Scientist: Which surface of this DUF35 domain-containing protein does the nanobody cover?

The target is: MNHHMRLKYTLPEGDLMHYFAALHRGDALASECSSCGDVAYPARVLCRICGSESVGWVNLSGKATVVQRVDGRNSSYALVRFTGADTLSTVALINPSSQVSTGQLSMPPADRPGLWLTLDKILKEDAHV

The starting nanobody is: EVQLVESGGGLVQPGGSLRLSCAASGFTYSMRRMSWVRQAPGKGLEWIGRIYVYGDTEYNPSLQSLVTISRDNSKNTLYLQMNSLRAEDTATYYCARDTISSPLSARYWGQGTTVTVSS

Predicted structure:
């Protein structure tokens, strides 16, 4: 995999610059449609429901629940629901050895762009009442 | 155009149960996160909970043992089941299209249905 920046120019994605800046800080900045209230993560500049370009920004907690998981030879990915979002997101897993189905958005690893989730730590197993 | 119409309110005795309904029209209901809010007489708005497109729910922690939110997308209807009702649950109950940034400032509200819990 090529890990270096390869573009010699910046794509003109003005409104999404806020999303990418937040992502590099490990913050879940979502878009909320001002017309209909749809919340998308990853953020969108065009509402998927009504087509409005009038989107606002909302900080989500970054907590997510795993819907489905795929473990490959070299990497693991999950389809997740971020709390507060109306969309599903595909994430890479920081700690794929964990079997916990909840997690937190993480700062991407160096030179590894995209959405990364750290699965929650098992604090204790409360299997008995 | 967007319409939310609550129903099912009325007088109920303490300890009783009640199911409120909210009929939705004028938008694609099945793609919308929905919420319930209430206002007791002389009090501010209190958020009850929300239901996501996928059916997941979140509740106000102080109410979560008393309420269950559900939806029937085939009928464009939102439900609020309330059990073990107490006098302090007397309020006007509103359904709304949920807003994450401002849960008590939703753009679209119903007219409300009044629940009175009294002996």
């Amino acid at each position: 995999m090529n890990h270096h920046m390869r573009l010699k120019y910046t794509l003109p994605e003005g409104d999404l610059m806020h999303y990418f800046a937040a992502l590099h800080r490990g913050d879940a900045l979502a878009s909320e449609c001002s017309s209909c209230g749809d919340v998308a993560y990853p953020a969108r500049v065009l509402c998927r429901i009504c087509g409005s370009e009038s989107v606002g920004w909302v900080n989500l907690s970054g907590k997510a629940t795993v819907v489905q998981r795929v473990d490959g030879r070299n990497s693991s990915y999950a389809l997740v629901r971020f709390t507060g979002a109306d969309t599903l997101s595909t994430v890479a897993l920081i700690n794929p050895s964990s079997q916990v189905s909840t997690g937190q958005l993480s700062m991407p690893p160096a030179d590894r762009p995209g959405l990364w989730l750290t699965l929650d730590k098992i604090l204790k197993e409360d299997a008995h009442v | 155009e967007v319409q939310l119409v609550e129903s099912g309110g009325g007088l109920v005795q303490p300890g009783g149960s009640l199911r409120l309904s909210c009929a939705a029209s004028g938008f694609t209901y099945s793609m919308r996160r929905m919420s319930w809010v209430r206002q007791a007489p002389g009090k501010g708005l209190e958020w009850i909970g929300r239901i996501y497109v996928y059916g997941d729910t979140e509740y106000n922690p102080s109410l979560q043992s008393l309420v269950t939110i559900s939806r029937d997308n085939s009928k464009n209807t939102l439900y609020l089941q309330m059990n073990s009702l107490r006098a302090e649950d007397t309020a006007t109950y509103y359904c709304a299209r949920d807003t994450i940034s401002s849960p008590l400032s939703a753009r679209y509200w119903g007219q409300g249905t009044t629940v009175t819990v009294s002996s």

Colleague: It covers target strand residues E32, V39, V58 and R81, and loops around C36, I49 and G84 to L88. Numbering runs sequentially along each chain, not by an antibody scheme. All structures and binding effects here are computed, not measured.

Scientist: The binder's R107, in CDR3, hydrogen-bonds to the backbone of target S35. Does binding get worse or better with R107L?

Colleague: Better, the predictions say. Leucine gives up that bond and rests against target C36, while binder Y52 gains contact with target A85. A nonpolar side chain probably suits the cysteine. This variant becomes the parent sequence, on which further mutations build.

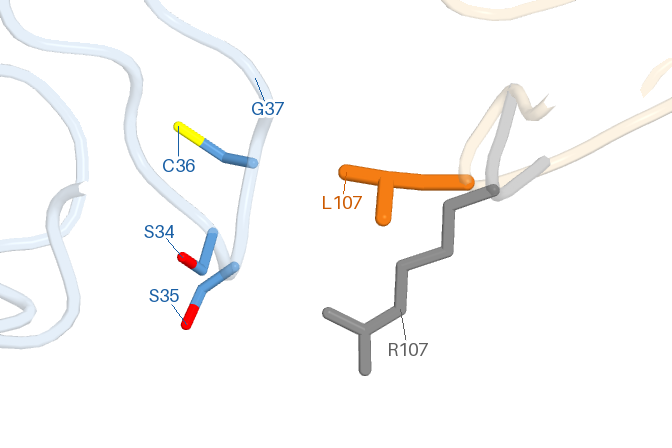
R107L beside target S35 and C36, with the old side chain gray, the new one orange and target residues blue. Throughout, dashed lines are the polar contacts of just the one model drawn; the text goes by what most predictions agree on, which may be fewer bonds.

Scientist: S101 in CDR3 hydrogen-bonds to target E32 through both backbone and side chain. Suppose S101G were present. Would the nanobody become a poorer binder?

Colleague: Yes, it is predicted to be far poorer, and no reliable bound arrangement emerges. Glycine removes the hydroxyl and may also loosen the loop.

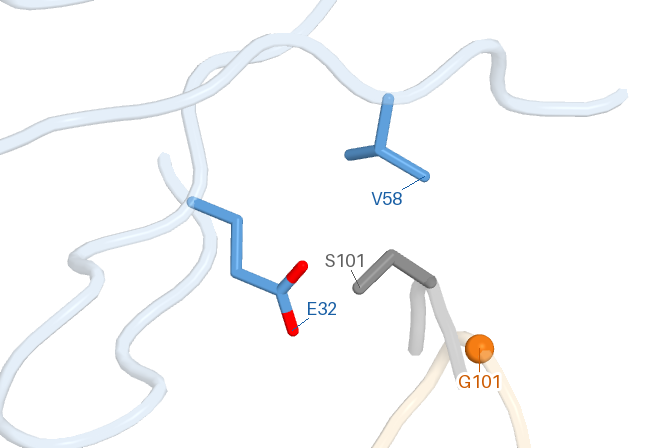
S101G with target E32 and V58.

Scientist: R33 in CDR1 forms salt bridges with target E32 and D86 and hydrogen-bonds to the backbone of G37. Is binding better after R33Y, or not?

Colleague: It's predicted to be much worse, with no dependable placement on the target. Tyrosine lacks the positive charge that these acidic residues probably need.

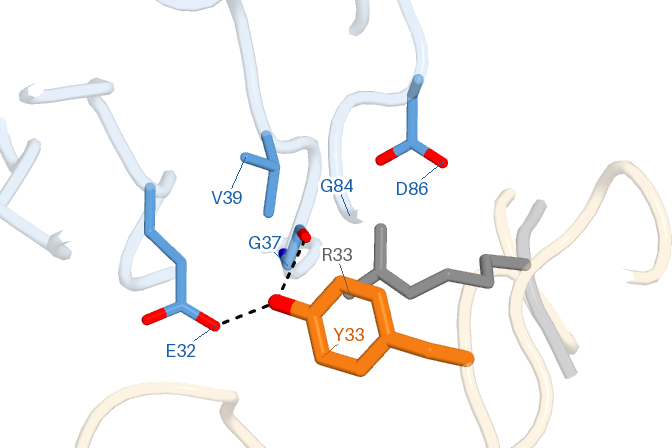
R33Y with target E32, G37 and D86.

Scientist: Y52 in CDR2 lies against target G84 and A85, hydrogen-bonding to the G84 backbone. Is the Y52Q variant a worse binder than the parent sequence?

Colleague: Yes, it is expected to bind far worse. Its contacts are too uncertain to describe, but flexible glutamine may be a poor substitute for a flat ring against this loop.

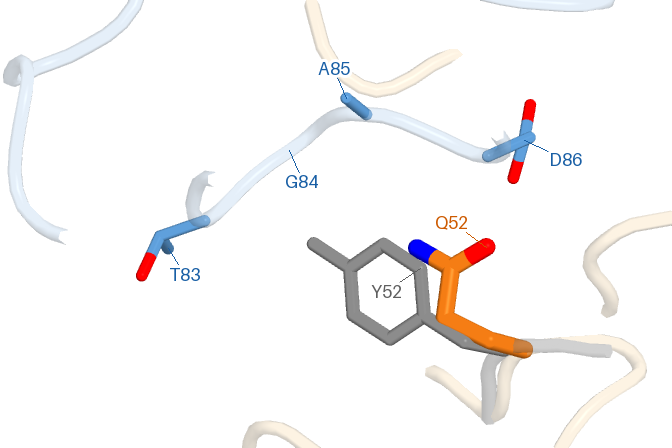
Y52Q laid onto the parent's pose, with target T83 to D86.

Scientist: Back at binder S101, the partner of target E32, does S101R make binding worse or better?

Colleague: Far worse, by prediction, and without a trustworthy pose. Arginine could in principle pair with glutamate, but it may be too long to reproduce serine's close hydrogen bond.

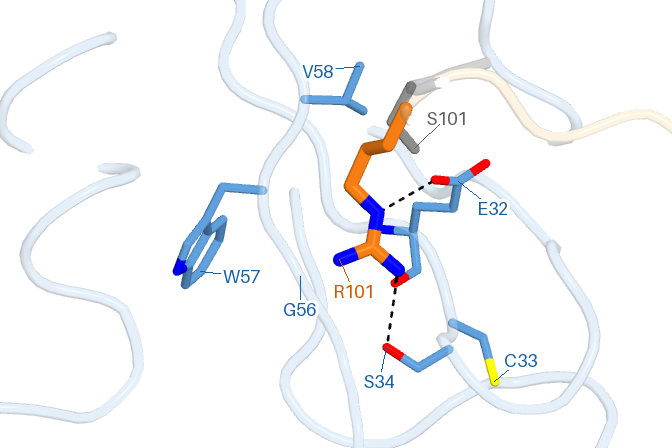
S101R with target E32, G56 and V58.

Scientist: Suppose S101Y replaced that serine, still offering target E32 a hydroxyl. Would binding be poorer?

Colleague: Yes, the computed binding is much poorer, again with no convincing pose. A hydroxyl at the end of a bulky ring probably cannot sit where serine's does.

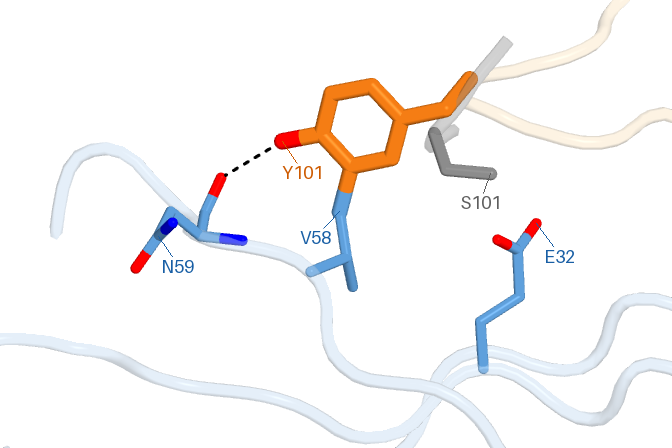
S101Y with target E32, V58 and N59.

Scientist: Binder Y52 has both its packing and its hydrogen bond at target G84. Is binding better after Y52F, or not?

Colleague: No, it's predicted to be worse. Phenylalanine still covers target G84 and A85 but loses the hydrogen bond. The loss is milder than with glutamine, suggesting that ring and hydroxyl both contribute.

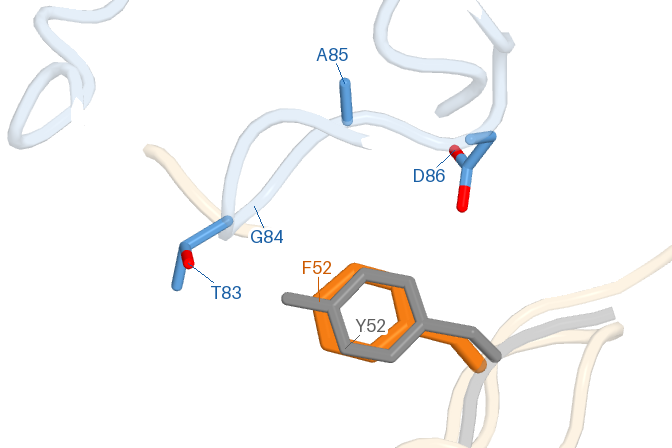
Y52F with target G84 and A85.

Scientist: E58 in CDR2 only grazes target T83. Does the E58R variant bind worse than the parent sequence?

Colleague: Yes, far worse in the modelling, which finds no reliable complex. So light a contact doesn't explain that, though the charge reversal may matter. The parent sequence still carries only R107L.

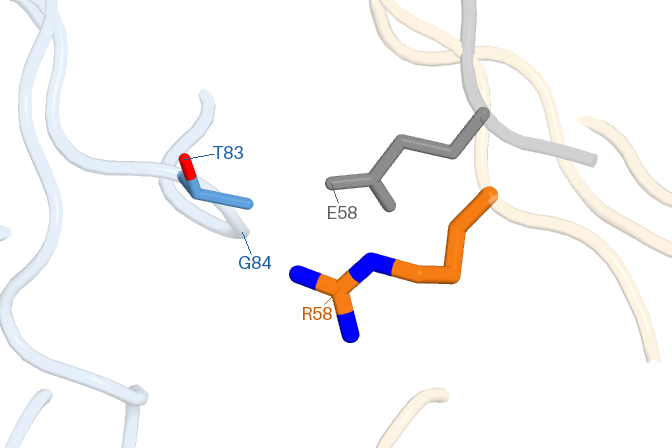
E58R with target T83 and G84.

Scientist: M31 in CDR1 leans on target I49. Does binding get worse or better with M31I?

Colleague: Better, as computed. Isoleucine keeps that contact, while binder R32 leaves target I49 and gains a hydrogen bond to the backbone of target C36. The branched side chain may settle CDR1 more favorably. M31I joins the parent sequence.

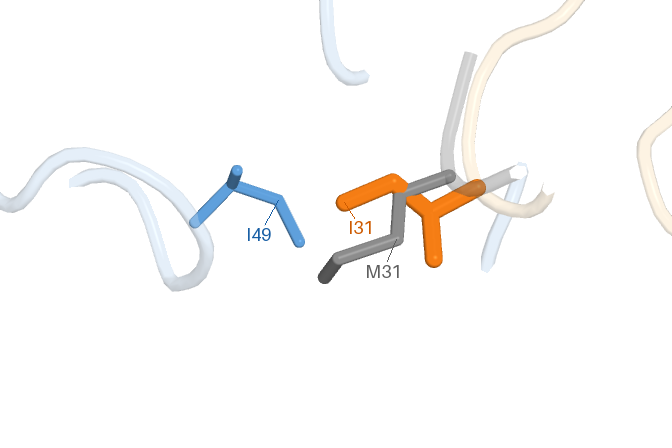
M31I with target I49.

Scientist: Binder L107 rests on target C36. Suppose L107D were present. Would that make a poorer binder?

Colleague: Yes, a poorer one is predicted. Aspartate makes no lasting target contact, and binder R97 loses its hydrogen bond to the C36 backbone. Leucine outranks both charged residues here, which suggests a nonpolar preference, and it stays.

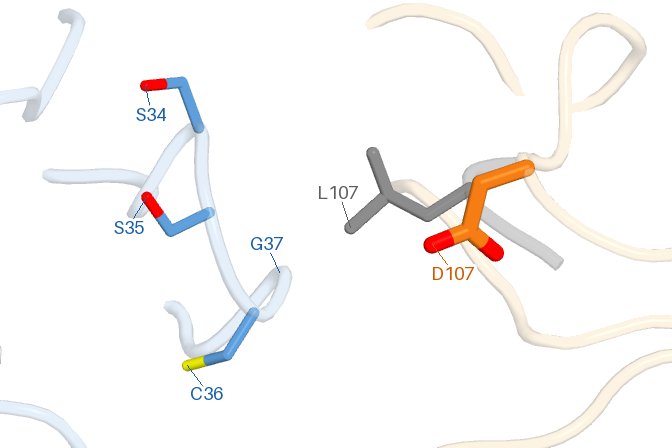
L107D with target S35 and C36.

Scientist: Y54 in CDR2 packs against target R81 and L88. Is binding better after Y54G, or not?

Colleague: It's expected to be much worse. Glycine has no persistent contact with the target, presumably leaving bare the surface that the ring covers.

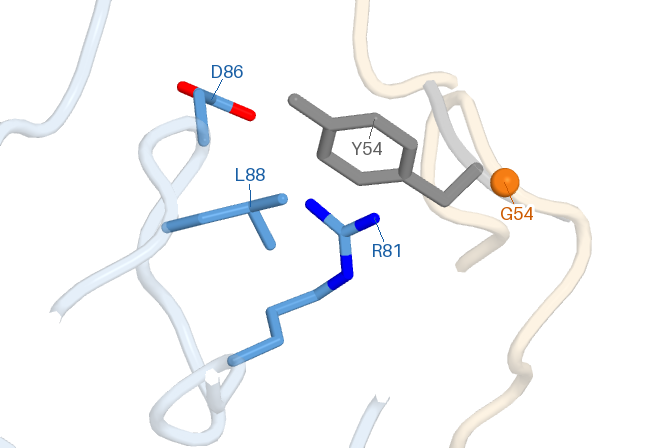
Y54G with target R81, D86 and L88.

Scientist: T99 in CDR3 just brushes target E32. Is the nanobody a worse binder after T99L than the parent sequence is?

Colleague: No, it is predicted to bind better. Leucine packs against E32, perhaps because its longer side chain reaches the glutamate's nonpolar carbons. Even a charged residue offers some surface for packing. T99L is carried forward.

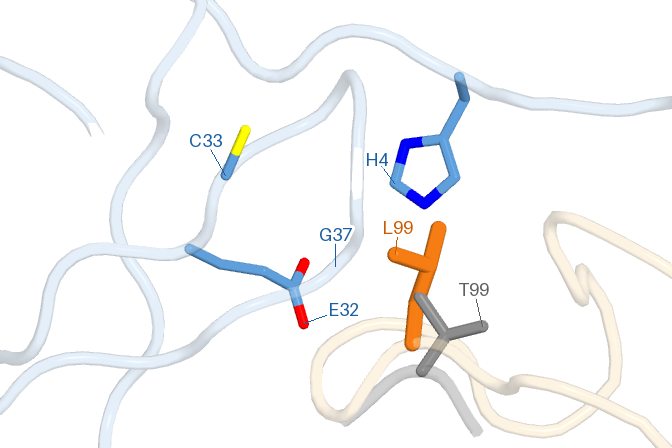
T99L with target E32, C33 and G37.

Scientist: Returning to binder Y54, against target R81 and L88, does Y54H make binding worse or better?

Colleague: Worse, according to the predictions. Histidine touches and hydrogen-bonds to R81 but loses L88, and binder D56 stops packing against R81. The new bond apparently doesn't repay the lost packing.

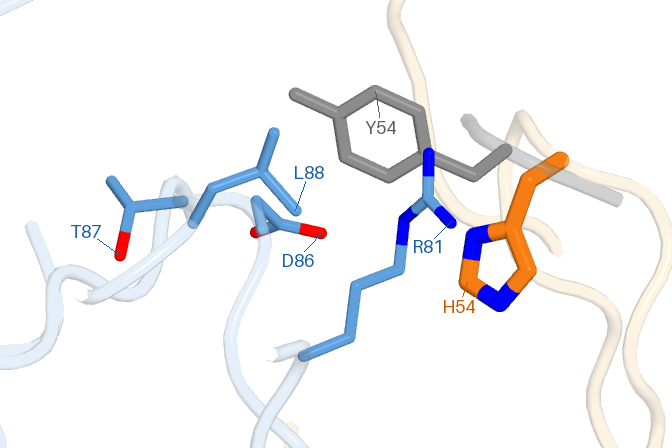
Y54H with target R81 and L88.

Scientist: Binder S101 now touches target V58 as well as bonding to E32. With S101L present, would binding be poorer?

Colleague: Yes, far poorer, as modelled. Leucine keeps the backbone bond and contacts target E32, G56 and V58, and binder R33 gains a salt bridge to E32. But the side-chain hydrogen bond is gone. Every replacement here points to a need for serine's small size and well-placed hydroxyl.

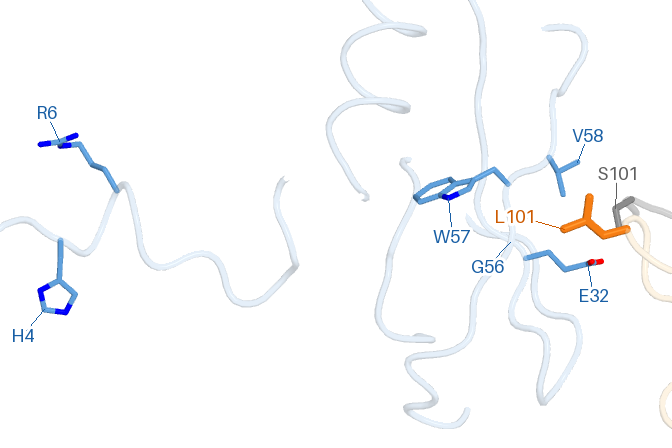
S101L with target E32, G56 and V58.

Scientist: I100 in CDR3 sits against target V39, V58 and G84, and its backbone hydrogen-bonds to E32. Is binding better after I100H, or not?

Colleague: No, predicted binding is much worse. Histidine keeps the backbone bond and the contacts with V39 and G84, but both it and binder S101 lose target V58. A flat, polar ring probably fits this valine patch less well than isoleucine.

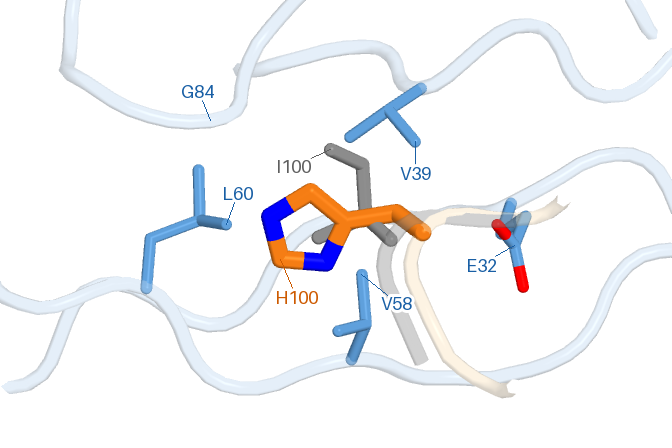
I100H with target E32, V39, V58 and G84.

Scientist: Which design comes out best overall?

Colleague: The one carrying M31I, T99L and R107L, which is predicted to bind far better than the start and has a confidently modelled interface.

Its sequence is: EVQLVESGGGLVQPGGSLRLSCAASGFTYSIRRMSWVRQAPGKGLEWIGRIYVYGDTEYNPSLQSLVTISRDNSKNTLYLQMNSLRAEDTATYYCARDLISSPLSALYWGQGTTVTVSS

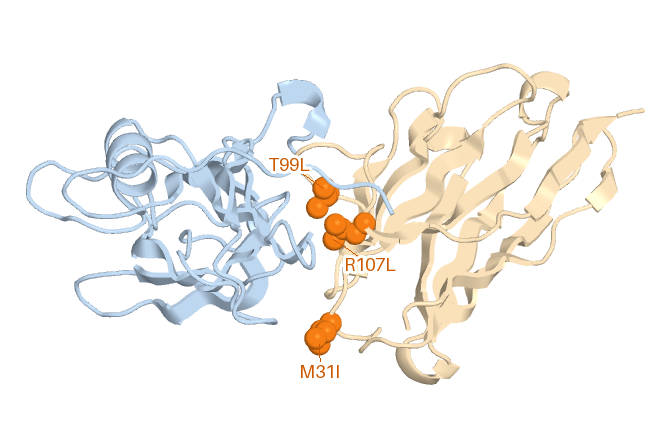
The whole final complex, with the target pale blue, the binder pale orange and side chains that differ from the start as orange spheres.

Scientist: What does this target want from a binder?

Colleague: The predictions favor branched, nonpolar binder side chains: I31 against target I49, L99 against E32, L107 against C36, and I100 on the patch formed by V39 and V58.

They also favor specific polar partners: a small hydroxyl at binder position 101 for target E32, and arginine at 33 for target D86. In CDR2, tyrosine is preferred at 52, offering ring and hydroxyl to target G84, and at 54, spanning target R81 and L88. Binder R32 and R97 bond to the target's C36 backbone, and binder D56 pairs with target R81, though no variant tests those positions.

On the binder, the predictions argue against a charge at 107, a charge reversal at 58, histidine at 100, trimming either of those tyrosines, and replacing R33 or S101. Extra contacts appear to be little help when they cost a well-placed hydrogen bond or established packing.